The target was the HemN C-terminal domain-containing protein from a Pseudomonadota bacterium, and the binder was a nanobody of 122 residues. Both the structures and the outcomes were computed, not measured: each effect was a comparison of interface scores from predicted structures. Residues are numbered sequentially along each chain.

Target sequence: MKLDEDDRLRRQVIEGLMCHGEIRFDEFGGNGFDFQEYFKDTREAFEGFEADGLVRLDPDCIKLTDSGRLFMRNLAMPFDRYLQSSSTPRFSRTV
Starting design: QVQLVETGGGLVQAGGSLRLSCAASGNLSSFDVMGWYRQAPGKQRELVAAINRDGSPDYADSVQGRFTISRDNAKNAVYLQMNSLTPEDTAVYFCNAVRGNGGEFFGYDSYWGQGTQVTVSS

Computed backbone of the complex, before any changes:
Amino acid sequence: MKLDEDDRLRRQVIEGLMCHGEIRFDEFGGNGFDFQEYFKDTREAFEGFEADGLVRLDPDCIKLTDSGRLFMRNLAMPFDRYLQSSSTPRFSRTV
Amino acid sequence: QVQLVETGGGLVQAGGSLRLSCAASGNLSSFDVMGWYRQAPGKQRELVAAINRDGSPDYADSVQGRFTISRDNAKNAVYLQMNSLTPEDTAVYFCNAVRGNGGEFFGYDSYWGQGTQVTVSS
């Protein structure tokens, strides 16, 4: 189903940043997947993160800075918010 | 509407201490993460310390053991105690507050103070 695949792709982005410090657009999602088009609605958020020194936006990838790692370590919120779908086993902490 | 106001900056000699305060106009418990950033002339802004909703702190390596972030929900304020200051700590320090904005992937509301100057003389 569409929501399950979208959830999977979003988890994969979070895992790439948290575990590898990087998302390479050409390696994401398999053959023919267009990362930048699929996630175009997140572009302003990442540009804000770059302005704050949390990421570096290159044409081919998103890289997490040292400040970005510290920021991501303190965020339960992306996982909690993302996992608030009806399939998550935990209660949301957002109000 | 959220407003953040920093106080406590100033001129201090190396080895000295300062305590920065960040007063918020809204309820601090509504934010997922609060933190202090700094920006020295000619450098990118960097996150110095963060404190999450449950009060757990985290620090940049450059300040670990010297700086302490804390929050007081009753006073609606976040603090940064800065000890053993060196000239390399000279920067404008900004308070930041972040909360999620309704379930959007990577969607956050981010609020900034106007900054307070910290100058550490040798």
């Amino acid at each position: 189903m569409k929501l399950d695949e979208d959830d999977r792709l979003r988890r994969q982005v979070i895992e790439g940043l948290m575990c590898h410090g990087e998302i390479r657009f050409d390696e994401f999602g398999g053959n023919g997947f267009d990362f930048q088009e699929y996630f175009k609605d997140t572009r302003e958020a990442f540009e804000g993160f770059e302005a704050d020194g949390l990421v570096r936006l290159d044409p081919d990838c998103i890289k997490l800075t040292d400040s970005g790692r510290l920021f991501m370590r303190n965020l339960a919120m992306p996982f909690d918010r993302y996992l608030q779908s009806s399939s998550t086993p935990r209660f949301s902490r957002t109000v | 509407q959220v407003q953040l106001v920093e106080t406590g900056g100033g001129l201090v000699q190396a080895g000295g201490s300062l305590r920065l305060s960040c007063a918020a106009s809204g309820n601090l418990s509504s934010f997922d993460v609060m933190g202090w950033y700094r920006q020295a002339p000619g450098k990118q802004r960097e996150l110095v310390a963060a404190i999450n909703r449950d009060g757990s702190p985290d620090y940049a390596d450059s300040v670990q053991g010297r700086f302490t972030i804390s929050r007081d929900n009753a006073k609606n304020a976040v603090y940064l105690q800065m000890n053993s200051l060196t000239p390399e700590d000279t920067a404008v320090y900004f308070c930041n507050a972040v909360r999620g904005n309704g379930g959007e992937f990577f969607g956050y509301d981010s609020y900034w103070g106007q900054g307070t100057q910290v100058t550490v003389s040798s």

In its predicted pose, the starting nanobody lay against a mainly helical face of the target. F105 and F106, in CDR3, supplied much of the contact: F105 sat among target residues R10, V13, I14, F39 and Y82, and F106 among V13, L17, F46 and F49. Nearby, binder Y108 rested on target F49 and binder V98 on target F71. CDR2 added a polar anchor, with binder D58 forming a salt bridge to target R73 and a hydrogen bond to target N74. Framework residue L47 packed on target S67, L70 and F71. This was the first working design.

Trial 1 combined V33P, Y59R, G100D and Y108L in the binder. V33 had packed on target L75 and Y108 on target F49; Y59 had only grazed L70 and R73, and G100 had no steady contact. Set against the working design, the combination was predicted to underperform it by a wide margin, so it was dropped. No reliable pose emerged. Losing the aromatic ring at 108 may have contributed, but the four effects could not be separated.

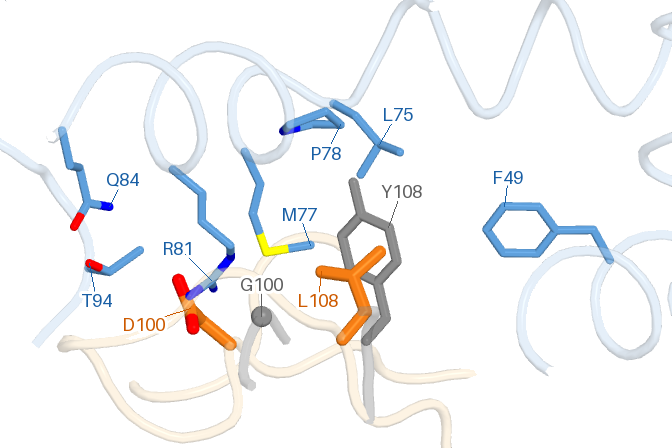
Y108L and G100D on the binder, laid onto the earlier pose near target F49, L75 and R81, with old side chains in gray, new ones in orange and target residues in blue. The close-ups each come from a single predicted structure, whose polar contacts are dashed; the discussion ignores those that don't recur across predictions.

Trial 2 tested D58E alone. D58 held the salt bridge to target R73 and the hydrogen bond to target N74, and also packed on N74. The short version for D58E: likely worse binding. The working design stood. The new contacts could not be read with confidence. Glutamate keeps the negative charge but is longer, so the likely problem was fit, not charge.

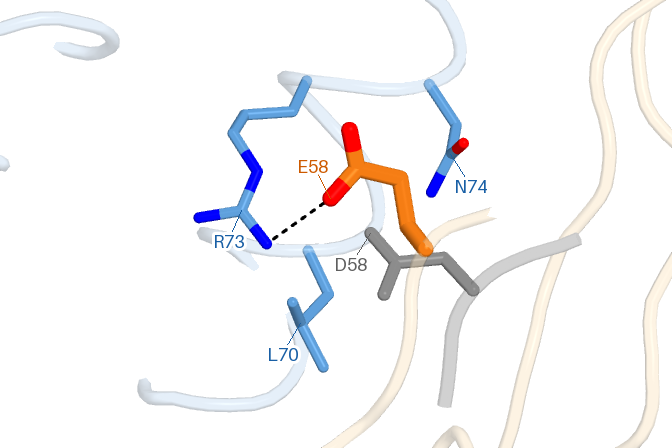
D58E on the binder, beside target L70, R73 and N74.

Trial 3 turned to D32N, in CDR1, where the aspartate had no steady contact with the target. The mutation was predicted to hurt binding badly, and D32 was kept. The mutation removes a negative charge, but with no contact to lose and no dependable new pose, the contacts did not explain the size of the drop.

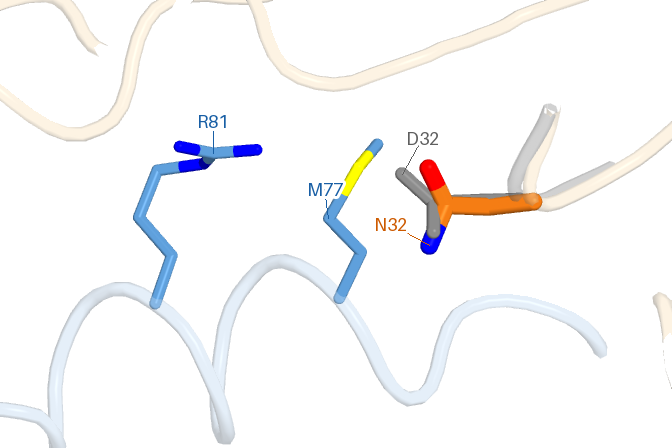
D32N on the binder, laid onto the earlier pose near target M77 and R81.

Trial 4 made F105Y, which adds a hydroxyl group to the ring that packed on target R10, V13, I14, F39 and Y82. With F105Y introduced, the model predicted looser binding, and the working design kept its phenylalanine. The pose was too uncertain to show where the tyrosine went. A plausible reason is that the added polar group was poorly suited to a largely apolar setting.

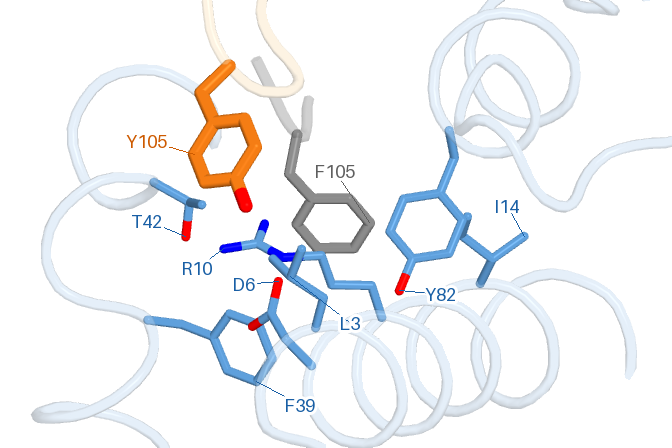
F105Y on the binder, laid onto the earlier pose near target R10, I14, F39 and Y82.

Trial 5 isolated G100D, one of the mutations from trial 1. G100, in CDR3, had no steady contact with the target. The calculations indicated that G100D disfavored complex formation, and it was not carried forward. No trustworthy contacts were available for D100. The change adds both bulk and charge, and either could have been the cost.

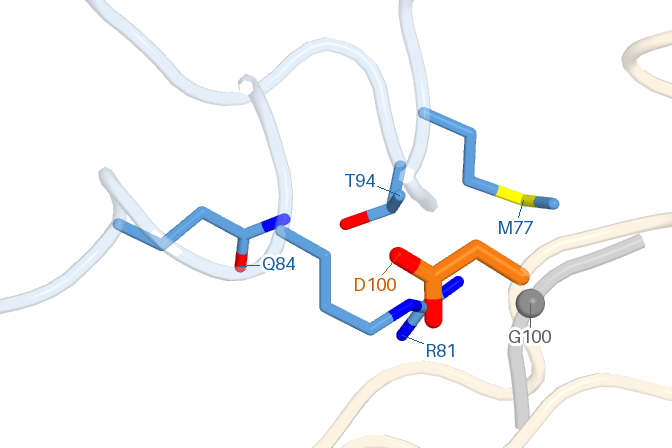
G100D on the binder, laid onto the earlier pose near target M77, R81 and Q84.

Trial 6 returned to position 105 with F105Q, replacing the same buried-looking ring with a polar, non-aromatic side chain. Carrying F105Q, the binder was predicted to attach far less firmly, and F105 remained. Again the modelled placement was unreliable. The drop was larger than for F105Y, which fits a position that depends on an aromatic, apolar side chain.

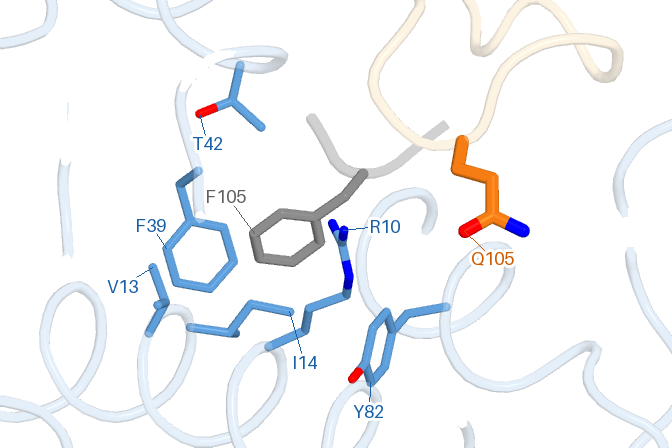
F105Q on the binder, laid onto the earlier pose near target R10, V13, I14 and F39.

Trial 7 combined D32A, D58E, G100H and Y108F. D58 held the polar anchor to target R73 and N74, and Y108 packed on target F49; D32 and G100 had no steady contacts. In the predictions this set underperformed the working design by a large margin and was discarded. The model gave no clear view of the new interface. D58E had already looked unfavorable alone, but the shares of the other three remained unknown.

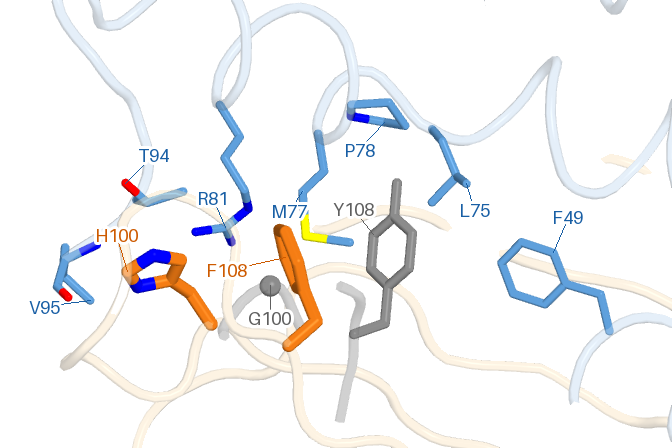
Y108F and G100H on the binder, laid onto the earlier pose near target F49, L75 and R81.

Trial 8 combined D32I, G102L, G103I and G107K. None of the four original residues had a firm contact; G102 and G103 only brushed target R81. In short, much worse binding was predicted, and the working design stayed in place. No new contact could be assigned. Three glycines were replaced at once, so lost loop flexibility is a possible reason, though D32I may have mattered as well.

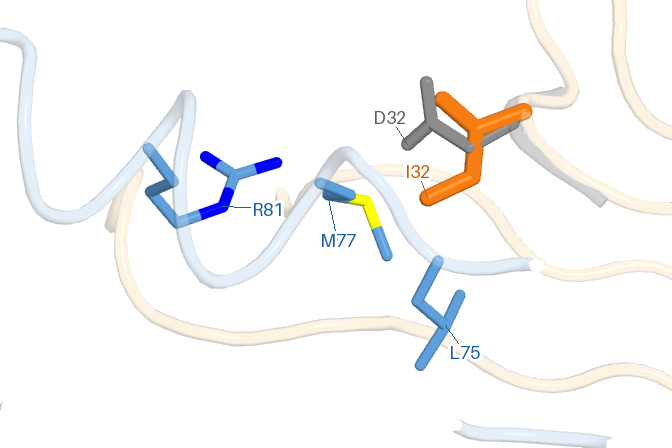
D32I on the binder, laid onto the earlier pose near target L75, M77 and R81.

Trial 9 combined D32E, F105Q, F106P and Y108L, changing all three CDR3 aromatics that packed on the target. F106 had covered target V13, L17, F46 and F49. The set was predicted to hurt binding severely and was rejected. The resulting pose was not dependable. Loss of aromatic surface is the likely theme, but only F105Q had been tested by itself.

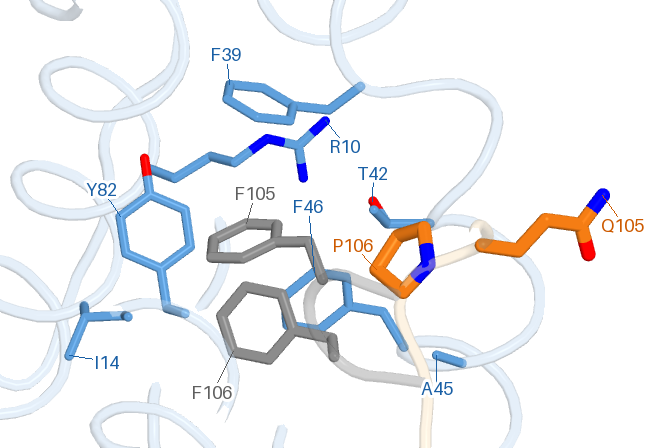
F106P and F105Q on the binder, laid onto the earlier pose near target R10, I14, F39 and F46.

Trial 10 combined L28I, S30R, R53V and E104N. The first three positions had no steady contact with the target, and E104 only brushed target R81. With these four introduced, tighter binding was predicted, and the set became the new working design. Residues 28, 30 and 53 still made no steady contact, while N104 lightly touched target Y82. The direct contacts therefore did not explain the gain, and no single mutation can be credited. Elsewhere, V98 now reached target L75 as well as F71, and F106 packed on I14, F46, F49 and F79.

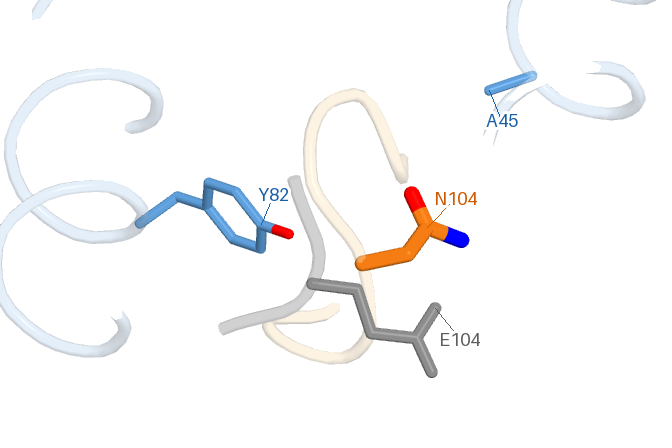
E104N on the binder, near target A45 and Y82.

Trial 11 applied D32E, D58E, G103R and F105W to this new design. D58 still paired with target R73 and N74, and F105 packed on R10, V13, I14, T42 and Y82; D32 and G103 made only light contacts. The calculations indicated that the set strongly disfavored complex formation, so none of it was kept. The new arrangement was unresolved. Tryptophan is aromatic but bulkier than phenylalanine, so size may have counted against it, though this set cannot show that.

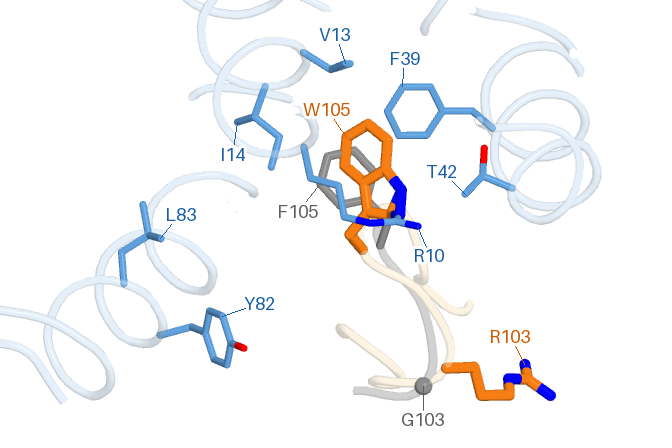
F105W and G103R on the binder, near target R10, I14, F39 and Y82.

Trial 12 combined V33P, V98T, F106L and S110N. V33 packed on target N74 and L75, V98 on F71 and L75, and F106 on I14, F46, F49 and F79; S110 had no steady contact. Carrying these mutations, the binder was predicted to attach much less firmly, and the working design was retained. Its new contacts were not modelled reliably. Three packing residues changed together, so the loss could not be assigned to one.

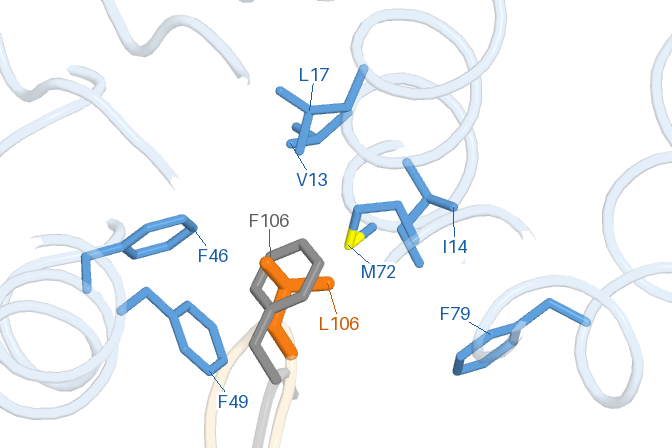
F106L on the binder, near target I14, F46, F49 and F79.

Trial 13 combined D58G, G103E, N104Y and F106E. It removed the side chain that paired with target R73 and put a negative charge where F106 had packed on apolar residues. G103 and N104 had only skimmed target Y82. The set was predicted to fall far short of the working design, which went forward unchanged. No firm pose was available. Both the lost salt bridge and the charge at 106 are plausible causes.

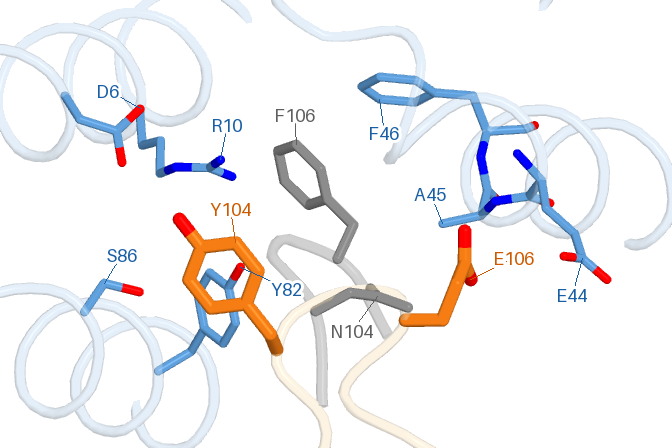
F106E and N104Y on the binder, laid onto the earlier pose near target R10, F46 and Y82.

Trial 14 combined V53S, D58V, N104E and Y108R. D58 carried the salt bridge, Y108 packed on target F49 and F71, N104 lightly touched Y82, and V53 had no steady contact. N104E restored the starting residue. The short version: likely much worse binding, and no change was adopted. The model could not place the new side chains convincingly. Valine cannot replace the charge of D58, which may explain part of the drop.

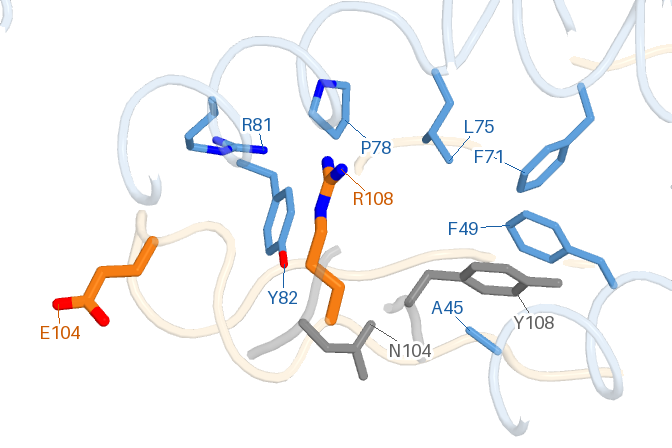
Y108R and N104E on the binder, laid onto the earlier pose near target F49, F71 and Y82.

Trial 15 combined N52A, V98G, G102I and N104E. V98 packed on target F71 and L75; N104 grazed Y82, and N52 and G102 had no steady contacts. The set was predicted to hurt binding heavily, leaving the working design as it was. The altered interface stayed unclear. V98G removes an apolar side chain from the contact, a likely but unisolated cost.

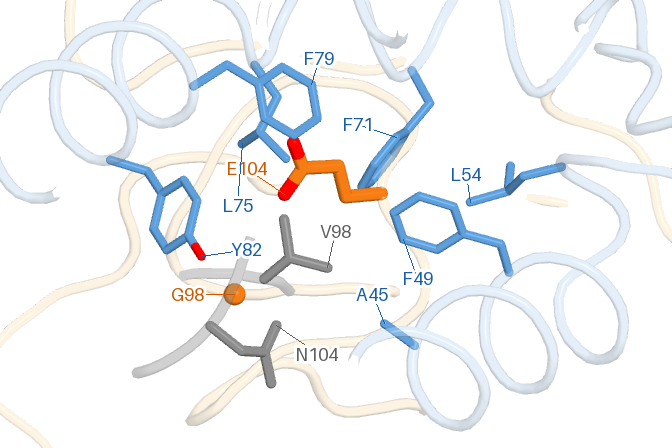
N104E and V98G on the binder, laid onto the earlier pose near target F71, L75 and Y82.

Trial 16 tested G100L alone in the working design from trial 10. G100 had no steady contact with the target. With G100L introduced, much tighter binding was predicted, and the mutation was adopted. L100 packed on target L75, a match of two apolar side chains. The pose also shifted: V33 gained target F71, and N52 formed hydrogen bonds with N74 through both its backbone and its side chain. In exchange, D58 lost its hydrogen bond to N74 but kept the salt bridge to R73, and F105 gave up R10 and T42. The gain may therefore reflect the new pose as much as the leucine itself.

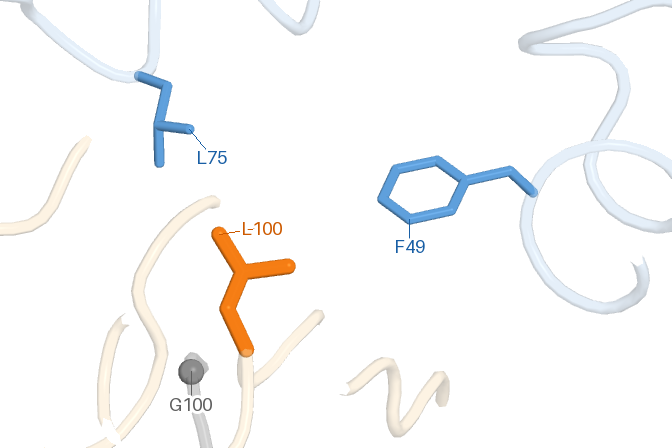
G100L on the binder, near target F49 and L75.

The best design overall was thus the one from trial 16, carrying L28I, S30R, R53V, G100L and E104N. It was predicted to bind far better than the start, with moderate confidence in its interface.

Final design: QVQLVETGGGLVQAGGSLRLSCAASGNISRFDVMGWYRQAPGKQRELVAAINVDGSPDYADSVQGRFTISRDNAKNAVYLQMNSLTPEDTAVYFCNAVRLNGGNFFGYDSYWGQGTQVTVSS

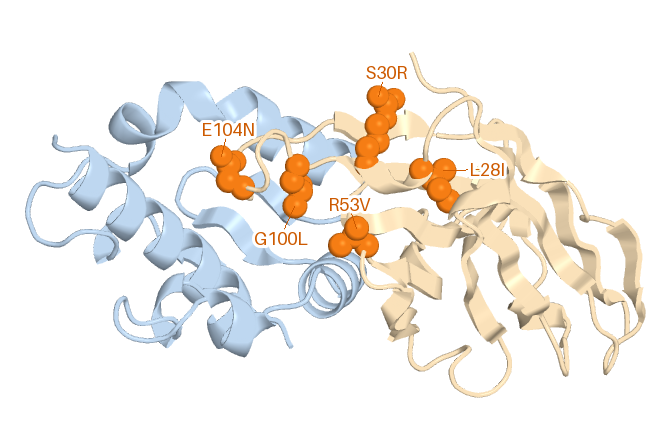
The whole final complex, with the target in pale blue, the binder in pale orange and the side chains that differ from the start as orange spheres.

For this target, the predictions favor an apolar, aromatic CDR3 beside a negatively charged CDR2 anchor. Position 105 is best kept as phenylalanine: tyrosine was predicted worse and glutamine far worse, while tryptophan was tried only in a group. In the final pose, F105 packed on target I14, F46, F49 and M72, and F106 on R10, V13, T42 and F46. Proline, leucine and glutamate at 106 appeared only in unsuccessful groups, so the case for phenylalanine there is suggestive. The same caution applies to V33, V98 and Y108, although Y108 finished with broad packing and a hydrogen bond to target D52.

Position 58 favors aspartate, whose charge pairs with target R73; even glutamate was predicted worse. Position 100 favors apolar leucine near target L75, whereas aspartate looked unfavorable in the starting design. D32 is best left alone, since D32N was predicted far worse for reasons the contacts do not show. The predictions also advise against polar or charged replacements for the packing phenylalanines, and against changing several contact residues at once. The four mutations from trial 10 are best kept together, because their separate effects are unknown.